The starting design is a 91-residue minibinder against 4-hydroxy-tetrahydrodipicolinate reductase from a Gammaproteobacteria bacterium.

Target sequence: MKYAVIGKGKTGSHIIDLLKERKLSYGVFDSQNTITPEALKDYDVAICFVNAPTFRLLKPILVHSQIPLVIGTTGIEWDESLLSEIKEAKCRWIKSANFSIGINLINEILSNNFSKLKSIYPNYQFKIHEEHHEKKLDAPSGTALRFAEILDHPIEITHTREGDTLGIHSVSLITQDETLTITHKVNNRIVFAEGAVAATYLFNDLEPGIYEFETLINKNT

Starting binder: METIEIFATFPDGSTITVNVTIEDDDDDDDIRLEIDAKFGELSAESLKEILDFAYDEYGDEIDSEELIEFAEEIIEEALEEDAEIKILLVD

This is the structural model for those sequences.
Amino acid sequence: MKYAVIGKGKTGSHIIDLLKERKLSYGVFDSQNTITPEALKDYDVAICFVNAPTFRLLKPILVHSQIPLVIGTTGIEWDESLLSEIKEAKCRWIKSANFSIGINLINEILSNNFSKLKSIYPNYQFKIHEEHHEKKLDAPSGTALRFAEILDHPIEITHTREGDTLGIHSVSLITQDETLTITHKVNNRIVFAEGAVAATYLFNDLEPGIYEFETLINKNT
Amino acid sequence: METIEIFATFPDGSTITVNVTIEDDDDDDDIRLEIDAKFGELSAESLKEILDFAYDEYGDEIDSEELIEFAEEIIEEALEEDAEIKILLVD
Repeated sequence: MKYAVIGKGKTGSHIIDLLKERKLSYGVFDSQNTITPEALKDYDVAICFVNAPTFRLLKPILVHSQIPLVIGTTGIEWDESLLSEIKEAKCRWIKSANFSIGINLINEILSNNFSKLKSIYPNYQFKIHEEHHEKKLDAPSGTALRFAEILDHPIEITHTREGDTLGIHSVSLITQDETLTITHKVNNRIVFAEGAVAATYLFNDLEPGIYEFETLINKNT
Repeated sequence: METIEIFATFPDGSTITVNVTIEDDDDDDDIRLEIDAKFGELSAESLKEILDFAYDEYGDEIDSEELIEFAEEIIEEALEEDAEIKILLVD
């Protein structure tokens, strides 16, 4: 399997390091290498962690290539028009706001158990808290927004910006009698690259469409 | 500051260069679009229609969203016309 790494930002650099360490075949599209339809045909899968405006400009060439694509870009509006476009073009895209396997397991738990929680705990409330380093500009984080989207419920989201924290996310189920909290802490940014590379093994049995990474990691054989 | 450079050469010899610059300022999310187009003898229908529409619709006031949308349309047209297209991510 040969990997196209699109963009050389923080996560892109960790993906390159991981691919090197594992001795996997790859190329990088950055300021030194142009993206063309012909160049993309030399690759089996692409991993793309660029900003949202850049992703929108790359979308037509990525769709045209039909390359299986792992997308870590946040801020993309995944509306029905885009979903239909990708399916009609016979593309297979896997996306996540956070490619940590741990976060995606939490997302899967929240997604699959929400209806059961409504029937069991009619008076429950959810709270979401996230902590990041002082220089993180966006709040709430994309991961926290994804938790809120999955729960589809009026939810208080709080945040702190402090020190060198790489990312801490908590979701709490609160009743009068108990509190259940699930917490995820990033110790090393390599976890995002590990998840993105792991996602590349999930394309073989996929029909055309756009998929959340969390829905695929719990798929039964 | 990030710049995406798009180069397309159409079968009739027409060329287009699109530079999209995204300025990373906290209070300003400005996107500048520079288009430099040279038309071949008969390529005007597809590419010129896109550029004429942009000038007619947005000539004096165009926001960042519309700029990205037109850059997307130019890339889509280049792909549909089997133009030789190159995209460079410039840091």

All structures and outcomes here are computed rather than measured, so real binding may differ.

The binder's fourth strand pairs with a target loop, I87 and L89 making backbone hydrogen bonds to target I35 and S31. Its second helix rests I68, I75 and L79 along the target's helical stretch from R56 to H64, while E65 and E72 form salt bridges with target R56. Binder I4, V20 and I22 cover target P53, T54 and L57, and binder E2 hydrogen-bonds to target N51. Each design mutates the reference, meaning the best binder so far.

## Design 1: E69->D

E69->D leaves the modelled interaction about the same. The shorter acid on the second helix forms a salt bridge with target R56, which glutamate only grazed. That arginine already has two acidic partners, so another may add little. The reference stays.

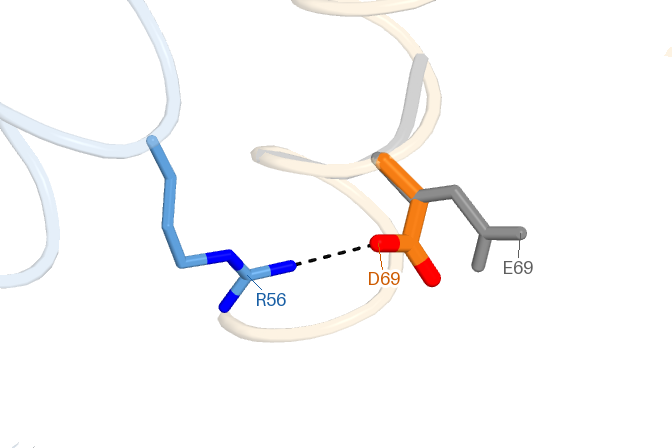
E69->D beside target R56, with the old side chain gray, the new one orange and target residues blue. Throughout, dashed lines are the polar contacts of just the one model drawn; some don't hold up in repeat predictions, and the text doesn't count them.

## Design 2: I22->L + I85->Y + L88->N

With I22->L + I85->Y + L88->N, the design is expected to be a far weaker binder. The original strand residues lie against target P53, P37 and S31/T34, respectively. The variant cannot be placed reliably, and no single mutation can be blamed.

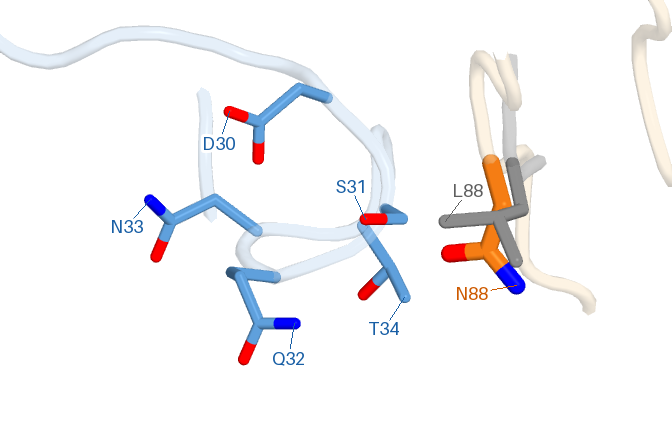
L88->N beside target residues D30 to T34.

## Design 3: I4->T + L88->K

I4->T + L88->K makes little difference to predicted binding, and neither is kept. On the first strand, threonine retains target L57 but loses T54. Lysine meets target S31 and T34 as leucine did, suggesting that its long hydrocarbon stem serves equally well beside this polar loop.

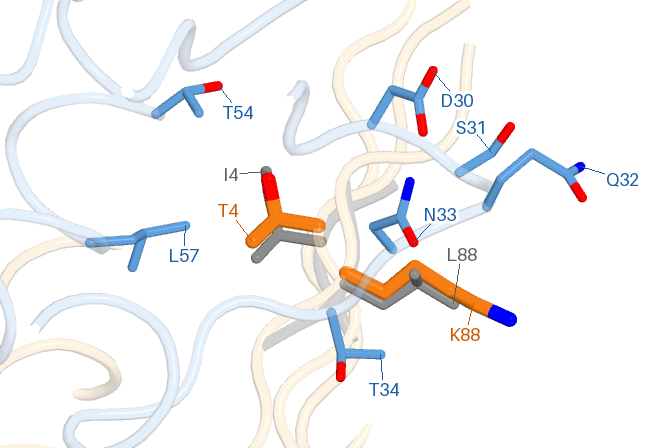
I4->T + L88->K with target S31, T34, T54 and L57.

## Design 4: V20->Y

V20->Y makes the modelled interaction weaker. This second-strand position still touches target L57, but binder I68 loses its contact with that leucine. The bulky ring may crowd a hydrophobic cluster that valine fits comfortably.

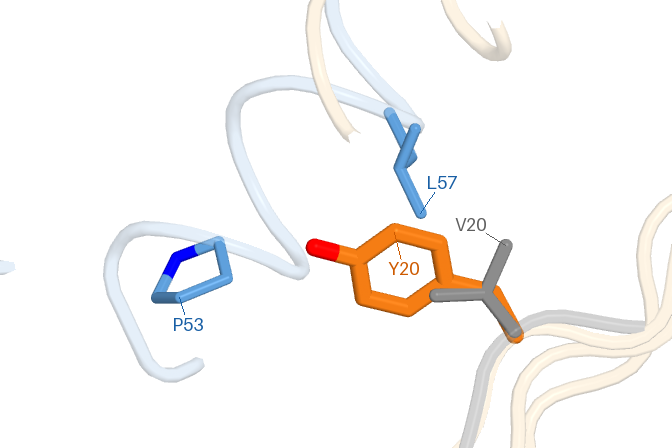
V20->Y near target P53 and L57.

## Design 5: D26->E + I75->V + I85->Y

D26->E + I75->V + I85->Y is expected to give a much weaker binder. In the reference, loop residue D26 has no lasting target contact, helical I75 sits against target L57 and P60, and I85 meets target P37. The variant's placement is uncertain. Sharing I85->Y with design 2 makes that mutation a suspect, without isolating it.

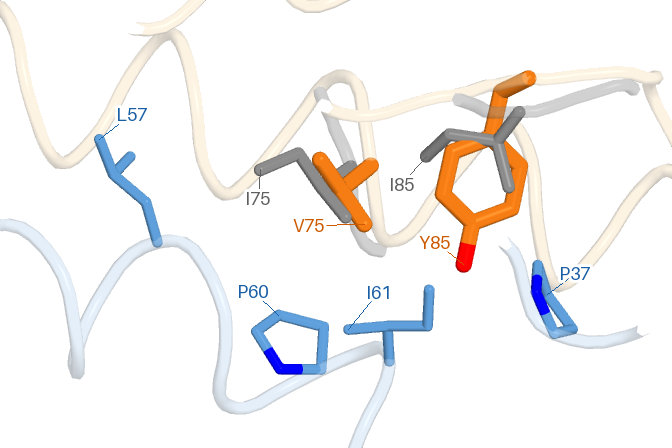
I75->V + I85->Y with target P37, L57, P60 and I61.

## Design 6: E65->A + E69->A

After E65->A + E69->A, predicted binding is essentially unchanged, and the reference stays. Position 65 loses its salt bridge to target R56, and both helical alanines only brush the arginine. That bridge appears dispensable, perhaps because binder E72 remains available.

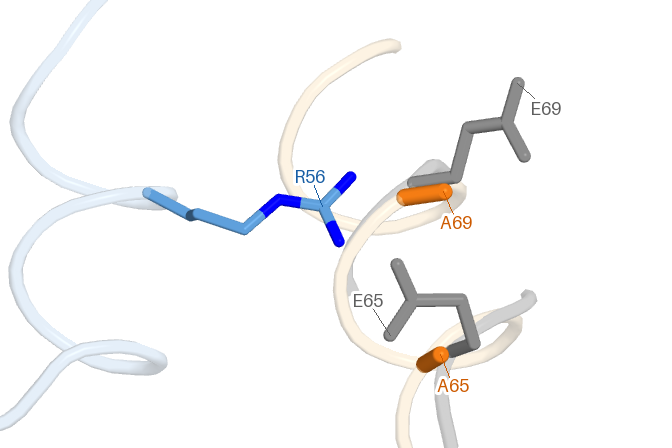
E65->A + E69->A beside target R56.

## Design 7: D29->Y

The modelled interaction gets stronger with D29->Y. The third-strand aspartate had no consistent partner, whereas tyrosine lies against target N51 and P53, and binder I31 now reaches P53 too. Aromatic rings pack well against proline, which plausibly explains the gain. This becomes the reference.

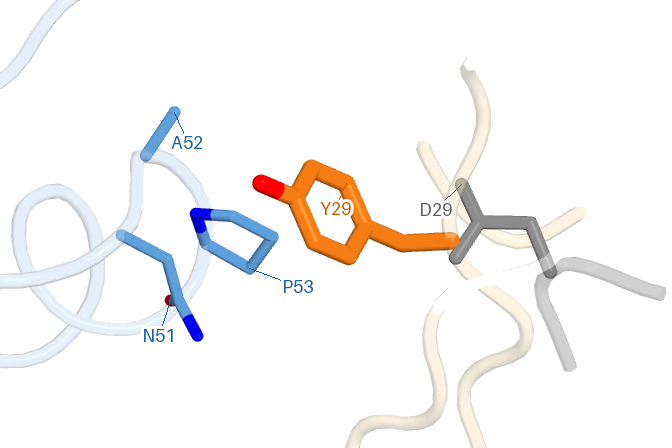
D29->Y with target N51, A52 and P53.

## Design 8: I22->S + D27->M + E72->D

The design carrying I22->S + D27->M + E72->D is expected to be a weaker binder. Serine keeps target P53 and hydrogen-bonds to N51, but gives up T54. Loop position 27 loses a faint contact with target L137, while D72 forms a salt bridge with target K59.

Elsewhere, binder E2 and I4 gain contacts, and I85 leaves target P37. The lost packing may outweigh the new polar bonds.

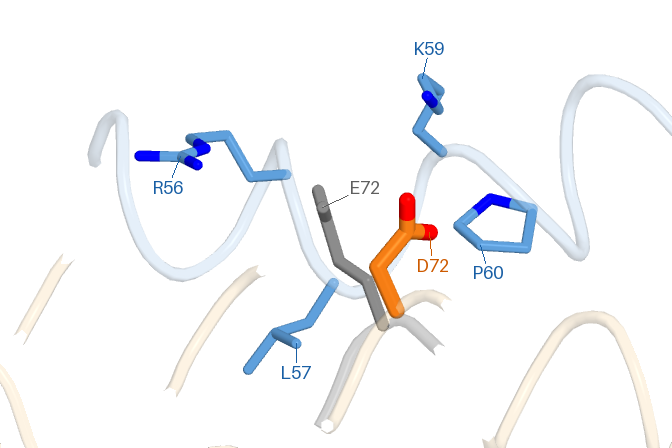
E72->D with target R56, L57, K59 and P60.

## Design 9: E65->I + I85->H

E65->I + I85->H weakens the modelled interaction greatly. It replaces an acid paired with target R56 and the isoleucine against target P37, and no dependable binding arrangement emerges. Since position 65 tolerated alanine, suspicion again falls on 85, though isoleucine at 65 could also contribute.

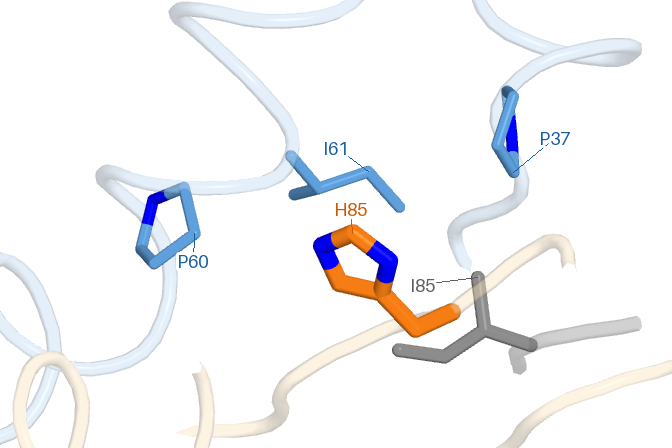
I85->H, laid onto the reference's pose, with target P37, P60 and I61.

## Design 10: Y29->F + L79->A + L89->N

A far weaker binder is expected from Y29->F + L79->A + L89->N. Previously, Y29 met target N51 and P53, L79 met P60, I61 and H64, and L89 met D30, I35 and L58. The new contacts cannot be trusted, but removing both leucines plausibly strips away important hydrophobic packing.

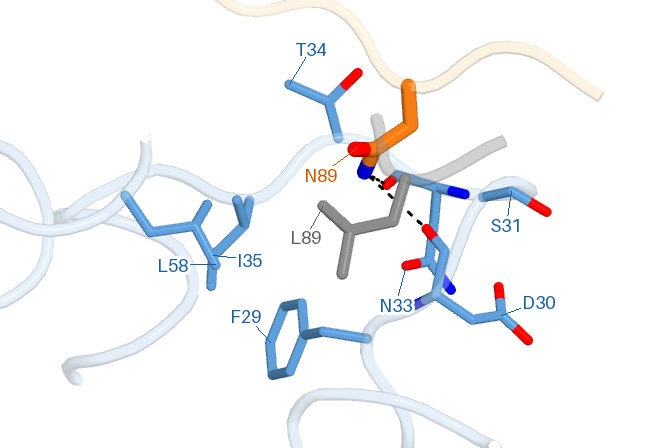
L89->N with target D30, S31, I35 and L58.

## Design 11: L89->F

Predicted binding holds roughly steady with L89->F, which is not kept. The ring keeps target D30 and I35 and adds I6, G7, F29, V50 and T54. However, the backbone hydrogen bond to target S31 and the L58 contact disappear, so gains and losses may cancel.

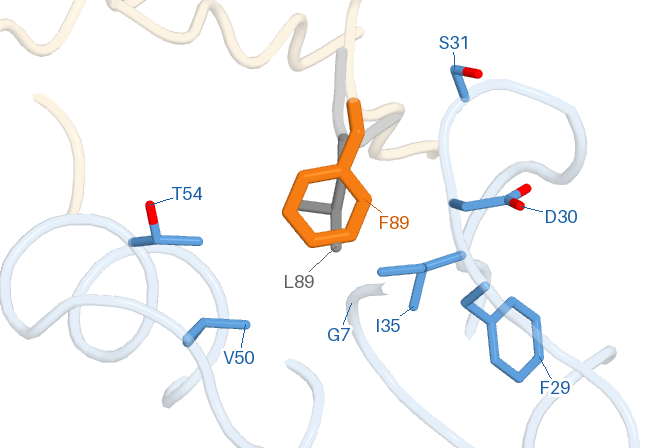
L89->F among target G7, F29, D30, S31, I35, V50 and T54.

## Design 12: I68->L + E69->Q + K86->G

I68->L + E69->Q + K86->G is expected to make a stronger binder. Leucine preserves contact with target P53, R56 and L57, and glutamine hydrogen-bonds to R56 where glutamate had no stable partner. Glycine gives up lysine's packing against target T36, only skimming that loop. Binder I4 and I31 lose target L57 and P53, respectively.

The new hydrogen bond may help, but the contributions cannot be separated. All three mutations enter the reference.

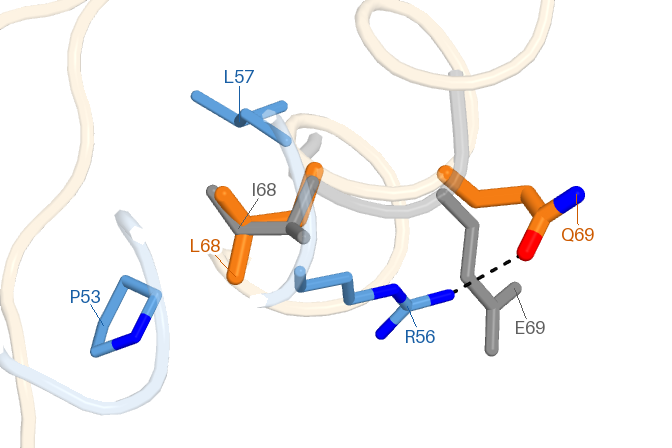
I68->L + E69->Q with target P53, R56 and L57.

## Design 13: E65->D + L79->A

With E65->D + L79->A, the modelled interaction gets weaker. Aspartate loses the bridge to target R56, and alanine no longer reaches target P60 or H64. Binder E76 also leaves P60, while E72 trades a bridge with target K59 for packing against R56. Given design 6, shortening L79 is the likelier cause.

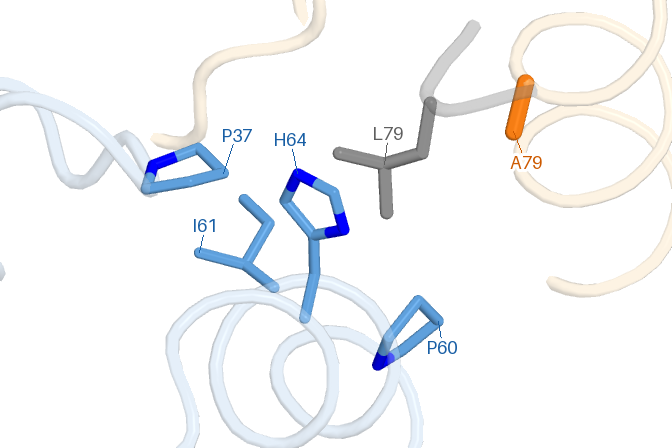
L79->A with target P37, P60, I61 and H64.

## Design 14: I4->V + F39->E

I4->V + F39->E strengthens the modelled interaction, and both are carried forward. Valine touches target T54 and L57, where isoleucine met only T54, and binder E72 gains packing against target R56. Loop position 39 has no steady target contact either way, so contacts cannot explain any part it plays. Neither mutation is tested alone.

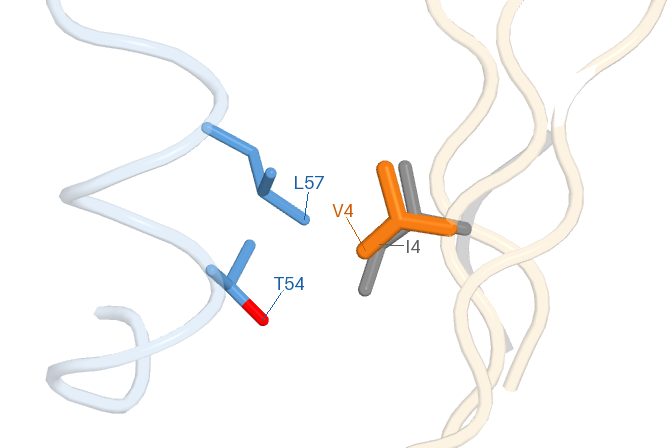
I4->V beside target T54 and L57.

## Design 15: I22->Y + D26->E + E72->D

I22->Y + D26->E + E72->D is expected to yield a much weaker binder. Tyrosine exchanges packing against target P53 and T54 for hydrogen bonds to N51 and T54, and E26 reaches target N51 and P53. D72 loses glutamate's packing and its bridges to target R56 and K59. Binder I6 gains target L57, while L89 loses L58. The new contacts apparently cannot replace those lost.

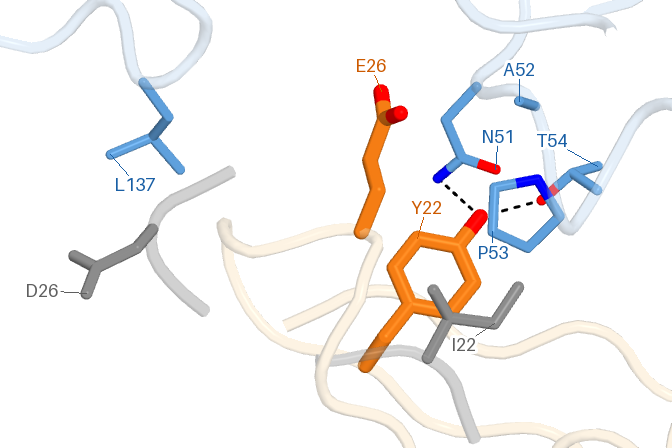
I22->Y + D26->E with target N51, A52, P53, T54 and L137.

## What the target wants

Design 14 is the best overall and is expected to be a far stronger binder than the start. It carries I4->V + D29->Y + F39->E + I68->L + E69->Q + K86->G.

Final binder: METVEIFATFPDGSTITVNVTIEDDDDDYDIRLEIDAKEGELSAESLKEILDFAYDEYGDEIDSEELLQFAEEIIEEALEEDAEIGILLVD

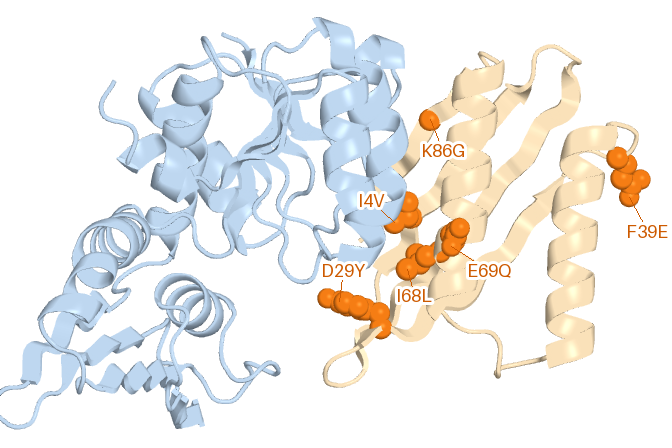
The final complex, with the target pale blue, the binder pale orange and mutated side chains as orange spheres.

The predictions favor aliphatic side chains at binder positions 4, 20, 22, 68, 75 and 79, covering the target's helical surface around P53, L57 and P60. Tyrosine at 29 extends that cover and is the only gain traced to a single mutation. They also favor keeping the strand pairing through binder I87 and L89, isoleucine at 85 against target P37, and a glutamate at 72 long enough to reach both target R56 and K59. Binder positions 65, 69 and 88 appear more permissive.

The predictions disfavor tyrosine at 20. On the less certain evidence of combined mutations, they also argue against rings at 85, serine or tyrosine at 22, shorter side chains at 72 and 79, and asparagine at 89.